The starting design is a 77-residue minibinder that lays its second and third helices against a bacterial benzoylsuccinyl-CoA thiolase, covering a patch of strands and the neighbouring loops.

Target sequence: MLAIDGWFLIEDGLTYLLGSRCGDCGTIAFPPRPSCGHPRCAGTIPAPVRLSRTGTLWSYTNACYPPPPPFAAAEPYRPVTLAAVELDGLVVLGQVRDLTVADLRVGMTLELTSGPLADGPLIWMWGAPR

Starting design: MTREEAKEEIKELLKEFIEYAKENGLTSSKDLAALAQRYFQYVFKIIKKISDGSQEQKYAIFQDAINEFFKEIKKLQ

All structures and binding effects here are computed, not measured. Each mutant carries replacements in the binder and is compared with the working design, the best so far, which changes only when a mutant beats it.

## Mutant 1

Q: Is predicted binding gained or reduced with F40→D, F44→L and N67→E?

A: Greatly reduced, and no reliable pose emerges. F40 had rested on target L93, F44 on target W58, E86 and V91, and N67 on target C64. Burying aspartate against leucine is probably costly, though any of the three could contribute.

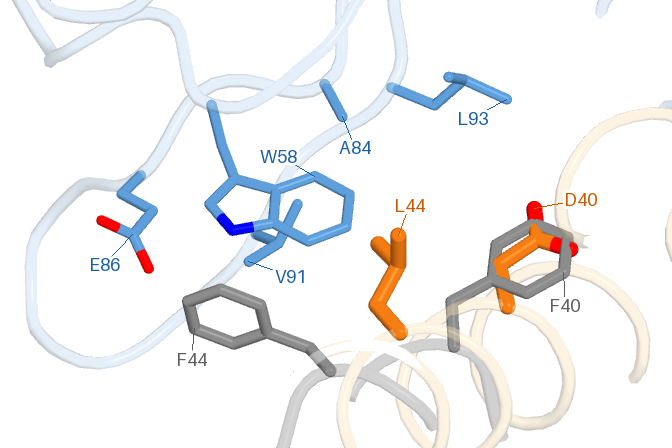
F44→L and F40→D near target W58, V91 and L93, with old side chains gray, new ones orange and target residues blue. Dashes in these pictures mark polar contacts in a single prediction; the discussion ignores those that don't recur across predictions.

## Mutant 2

Q: Do F44→T, Q63→S and F70→I make a stronger or weaker predicted binder?

A: A much weaker one. S63 gains a hydrogen bond to target T61, but T44 loses target E86. Where F70 reached target A63, Y65, P67, P68 and L82, isoleucine touches only Y65. The smaller side chains seem to underfill the site.

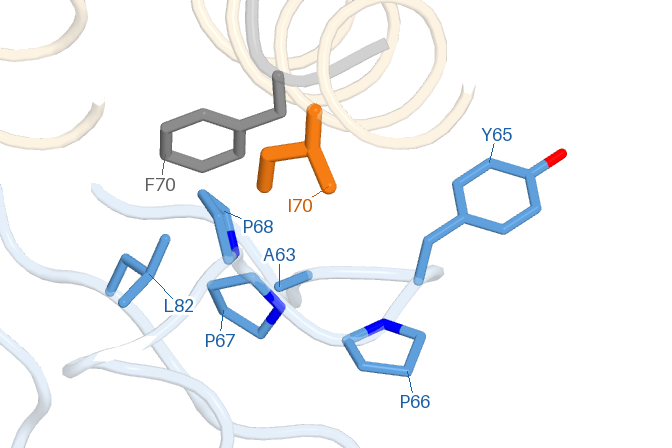
F70→I beside target Y65, P67, P68 and L82.

## Mutant 3

Q: Should we worry that R38→Y, F44→L and I73→F might wreck binding?

A: Yes, binding is predicted to worsen. Y38 removes a positive charge near target R33 and hydrogen-bonds to the target's P31 backbone. However, L44 loses target E86 and F73 loses target P68, which may outweigh that relief.

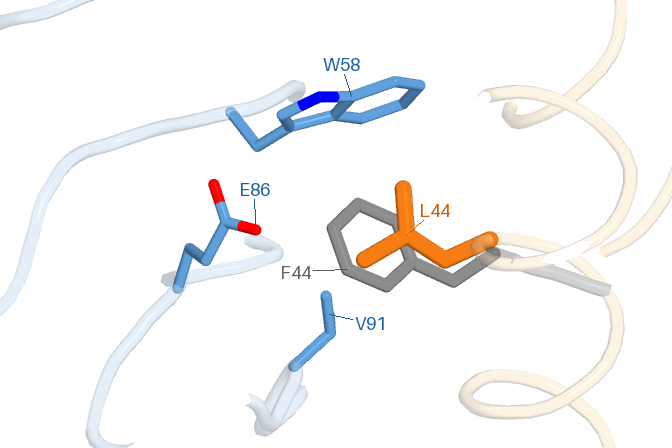
F44→L beside target W58, E86 and V91.

## Mutant 4

Q: Is modelled binding lower or higher after K30→L, Y59→N and I73→V?

A: Neither; it is essentially the same. Position 30 shifts from target I4 to W7, N59 trades tyrosine's packing for a hydrogen bond to target S59, and V73 only grazes target P68. Gains and losses may cancel, and the starting design stays.

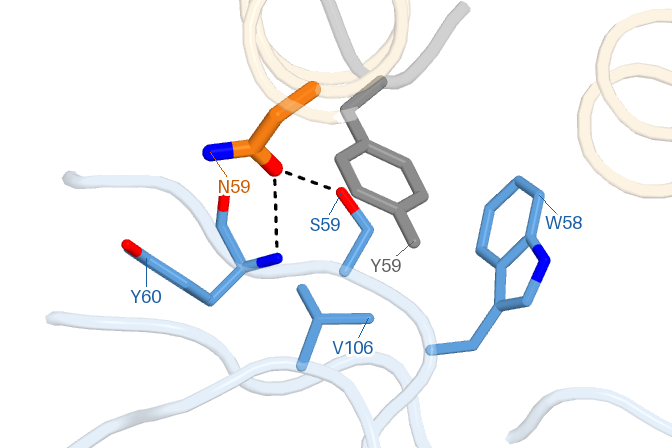
Y59→N near target W58, S59 and V106.

## Mutant 5

Q: Does F44→Y alone gain or reduce predicted binding?

A: It reduces it. Tyrosine keeps phenylalanine's packing on target W58, E86 and V91, and its hydroxyl adds a hydrogen bond to E86. These contacts do not explain the loss.

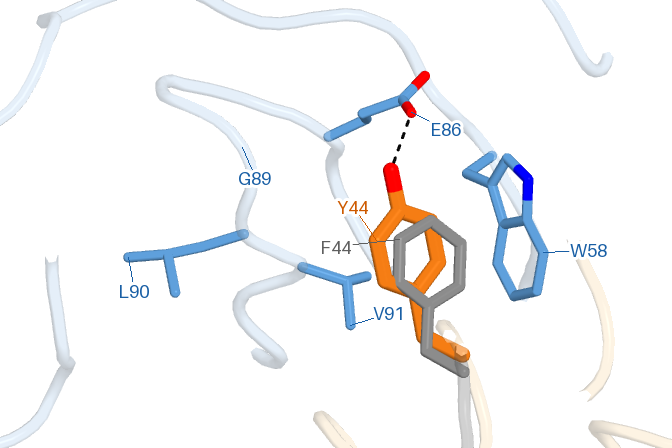
F44→Y among target W58, E86 and V91.

## Mutant 6

Q: Which better describes S29→V, Q37→E and K71→R: stronger or weaker predicted binding?

A: Far weaker, with no dependable placement. S29 had touched target P69, and K71 target Y65. Q37 had lain against target F30 and P31 while hydrogen-bonding to the V91 backbone. Glutamate lacks glutamine's hydrogen-bond donor, making it a plausible culprit.

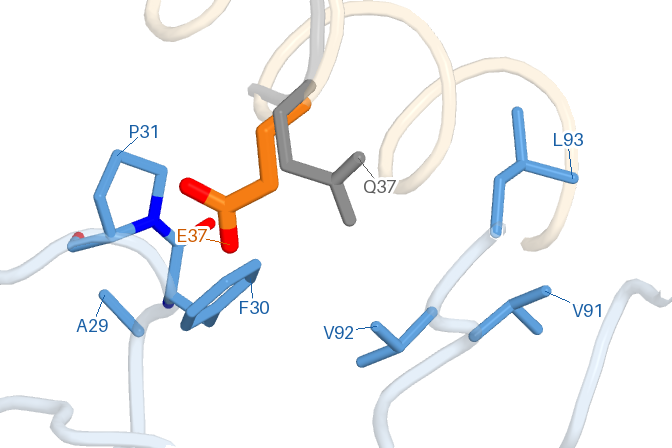
Q37→E, overlaid on the earlier pose, near target F30, P31 and V91.

## Mutant 7

Q: Might S29→N, K30→I and Q37→Y damage binding?

A: Yes, severely, by prediction; the binder finds no convincing pose. The original residues met target P69, I4 and the V91 backbone, respectively. A bulky ring may not fit glutamine's place, but its effect is not isolated.

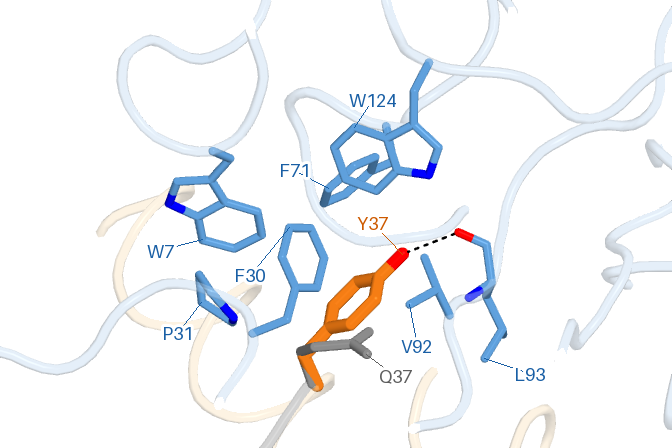
Q37→Y near target F30, P31 and L93.

## Mutant 8

Q: Is computed binding lower or higher after S29→G?

A: Higher, and this becomes the working design. Serine had packed on target P69, whereas glycine just brushes that loop. Binder K30 now forms a backbone-to-backbone hydrogen bond with target P69, and both K30 and A33 reach target W7. Removing the side chain apparently lets the helix settle closer.

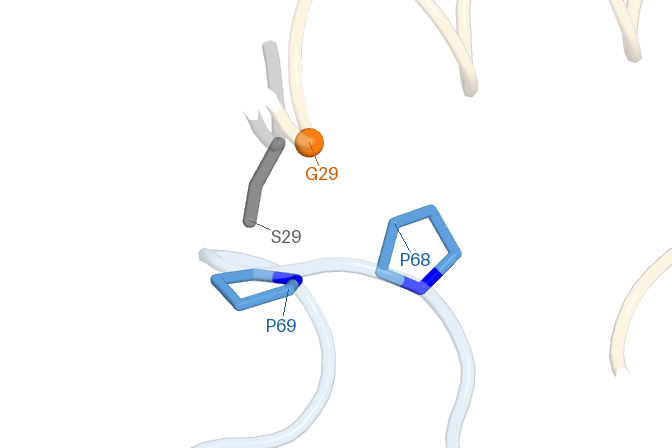
S29→G beside target P68 and P69.

## Mutant 9

Q: Is predicted binding gained or reduced with Q37→R, F44→Y and F62→W?

A: Sharply reduced, and the binder sits differently. Position 37 leaves target F30, P31 and V91 for Y60. Positions 44 and 62 both leave target W58, the first for Y65 and the second for L82 and L93. The original fit may not accommodate these larger residues together.

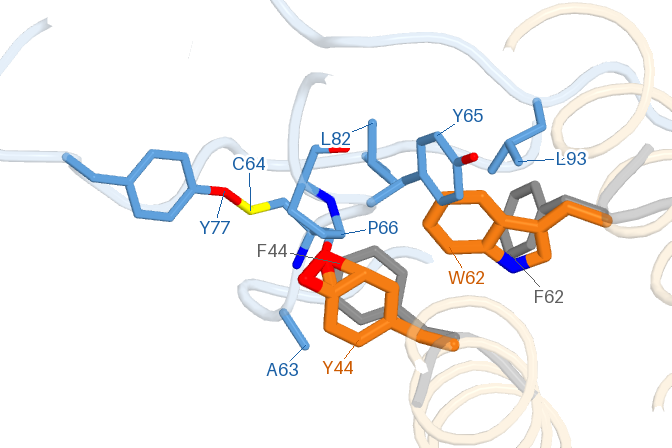
F44→Y and F62→W near target Y65, L82 and L93, with the old binder overlaid on the new pose.

## Mutant 10

Q: Does K71→E give a stronger or weaker predicted binder?

A: A far weaker one. Lysine had lain against target Y65, which glutamate scarcely reaches, and binder K30 loses its backbone bond to target P69. Lysine's long, positively tipped chain probably suits the aromatic ring better than a carboxylate does.

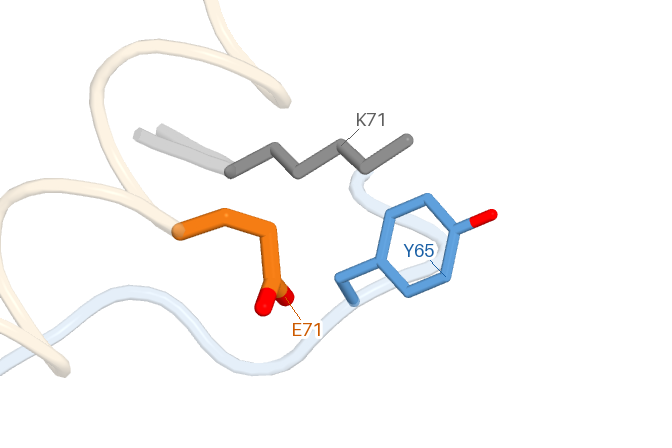
K71→E beside target Y65.

## Mutant 11

Q: Is there reason to fear G29→F?

A: Yes, binding is expected to worsen. Phenylalanine packs on target I4, P69 and P70, far more than glycine did, but binder K30 loses its backbone bond to target P69. The ring may prop the helix away from the loop.

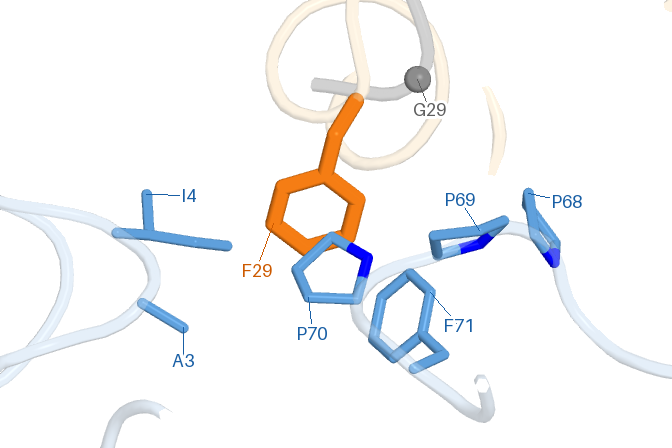
G29→F among target I4, P69 and P70.

## Mutant 12

Q: Is modelled binding lower or higher after F44→Y, Y59→H and N67→D?

A: Higher, so all three enter the working design. Y44 adds a hydrogen bond to target E86. H59 hydrogen-bonds to target S59 and the Y60 backbone, where tyrosine only packed. D67 keeps target C64 and trades a bond to T61 for packing on Y65. Since F44→Y alone hurt, the benefit presumably comes from its companions or the combination.

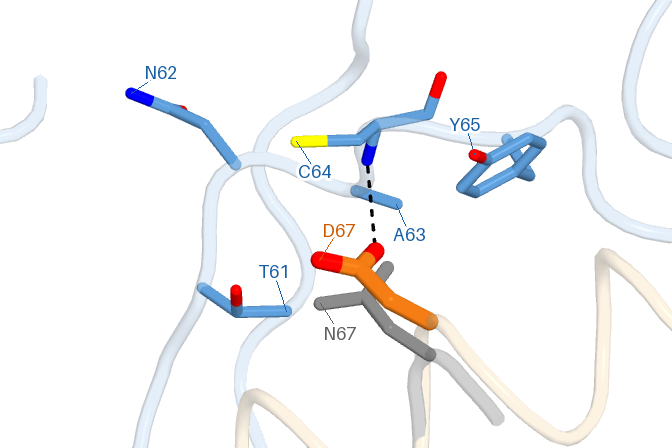
N67→D near target T61, C64 and Y65.

## Mutant 13

Q: Do Q41→K, I47→Y and H59→Y gain or reduce predicted binding?

A: They reduce it drastically, leaving no trustworthy pose. Q41 had bonded to the target's V91 backbone, I47 had rested on target W58, and H59 had bonded to target S59 and Y60. Y59 worked in earlier designs, so suspicion leans toward the other two.

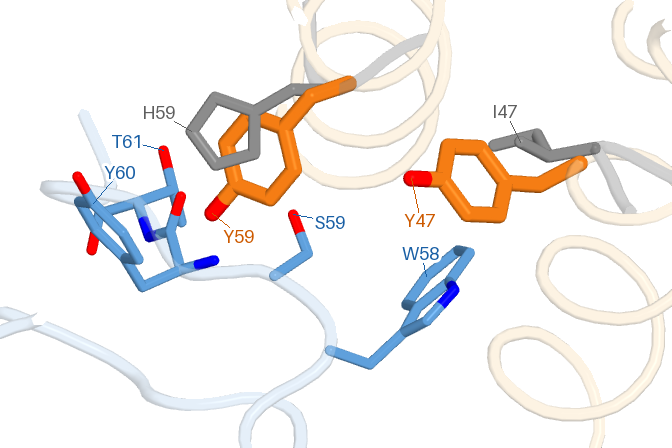
H59→Y and I47→Y, overlaid on the earlier pose, near target W58, S59 and Y60.

## Mutant 14

Q: With K30→E, A33→V and K71→I, is the predicted binder stronger or weaker?

A: Weaker. E30 loses target W7, V33 leaves target W7 and F71 for I4, and I71 no longer holds target Y65. Losing these aromatic partners plausibly loosens the fit.

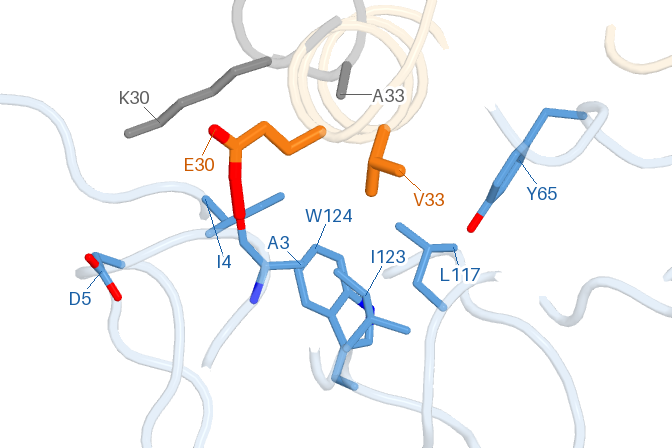
A33→V and K30→E near target A3, I4 and D5.

## Mutant 15

Q: Should G29→A, F62→Y and Q63→S worry us?

A: Yes, predicted binding falls. A29 only skims the target's proline loop, Y62 keeps phenylalanine's partners, and S63 swaps a bond to the target's Y60 backbone for one to T61. These modest shifts leave the cause unclear.

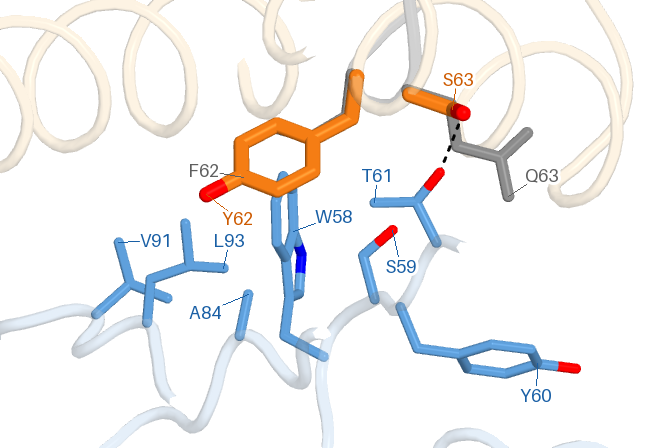
F62→Y and Q63→S near target W58, Y60, T61 and A84.

## Mutant 16

Q: Is computed binding lower or higher after Q41→G, F62→K and Q63→R?

A: Higher, and all three are carried forward. G41 gives up target L90 and V91, while binder Q37 now bonds to the target backbone at V91 and L93. K62 loses target A84 but keeps W58 and S59, adding a bond to the W58 backbone. R63 stays on target T61, trading a bond to Y60 for one from its own backbone to S59. The helices may sit more snugly, though no single replacement can take the credit.

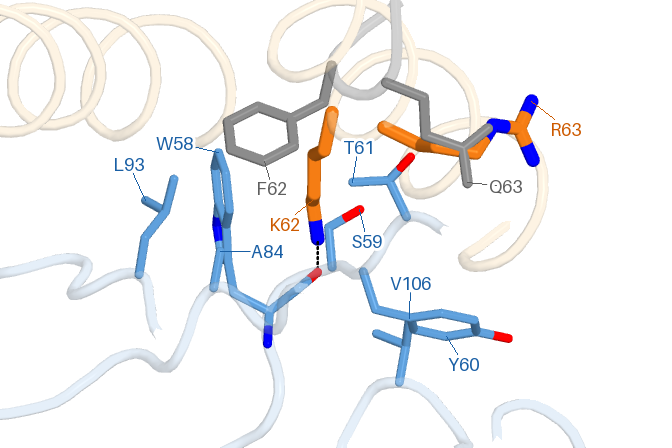
F62→K and Q63→R along target W58, S59 and T61.

## Mutant 17

Q: Is predicted binding gained or reduced with L32→I, V43→A and I66→A?

A: Greatly reduced. I32 still meets target P68 and A66 target T61, while A43 loses a faint touch on target W58. Binder Q55 also releases target V106. Trimming hydrophobic side chains may leave gaps or weaken the binder's own core.

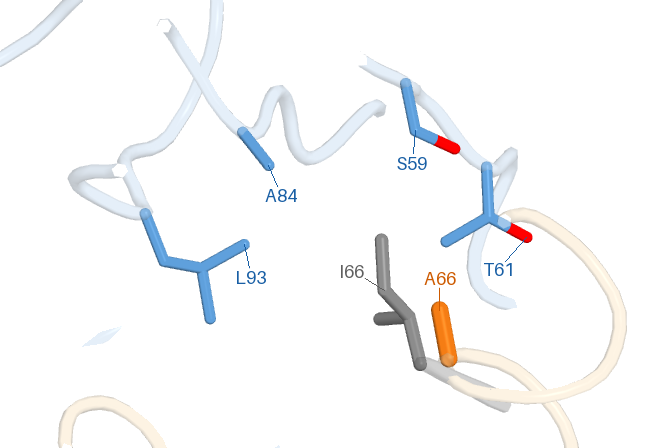
I66→A near target T61, A84 and L93.

## Mutant 18

Q: Do K30→E, G41→N and F70→M make a stronger or weaker predicted binder?

A: A weaker one. E30 keeps target I4 and W7, and N41 regains target L90 and the V91 backbone. But where F70 touched target P67, P68, F71, L82 and L93, methionine retains only P67, the likeliest source of the loss.

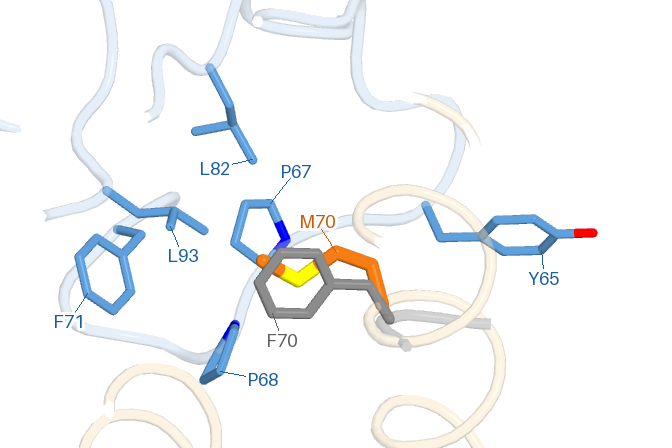
F70→M near target P67, P68, F71, L82 and L93.

## What the target wants

The best design is mutant 16, with a confidently modelled interface and far better predicted binding than the start. It carries S29→G, Q41→G, F44→Y, Y59→H, F62→K, Q63→R and N67→D.

Final design: MTREEAKEEIKELLKEFIEYAKENGLTSGKDLAALAQRYFGYVYKIIKKISDGSQEQKHAIKRDAIDEFFKEIKKLQ

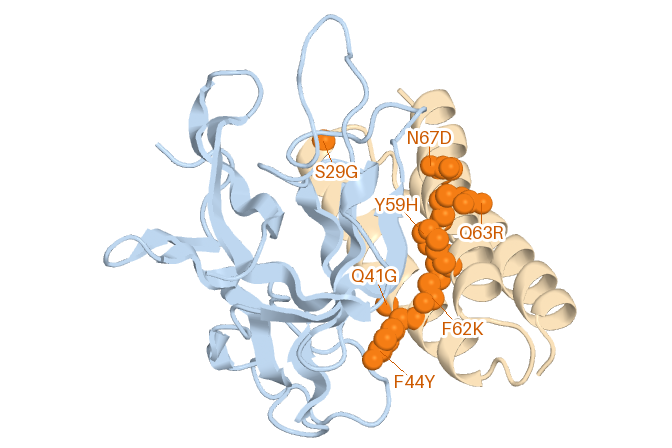
The final complex, target pale blue and binder pale orange, with side chains that differ from the start as orange spheres.

The predictions favor hydrophobic packing by the binder: F70 between the target's proline loop and strands, F40 on target L93, and I47 and an aromatic residue at 44 on target W58. They also favor polar residues along the target's strands, with Q37 bonding to the V91 and L93 backbone and H59, K62 and R63 lining target W58 to T61. Much of this evidence comes from combined replacements.

Single replacements give the clearest advice: glycine at binder position 29, beside the target's prolines, and lysine at 71, against target Y65. The predictions argue against bulk at 29 and an acid at 71 and, less directly, against replacing Q37 or F70 or shrinking the binder's hydrophobic side chains.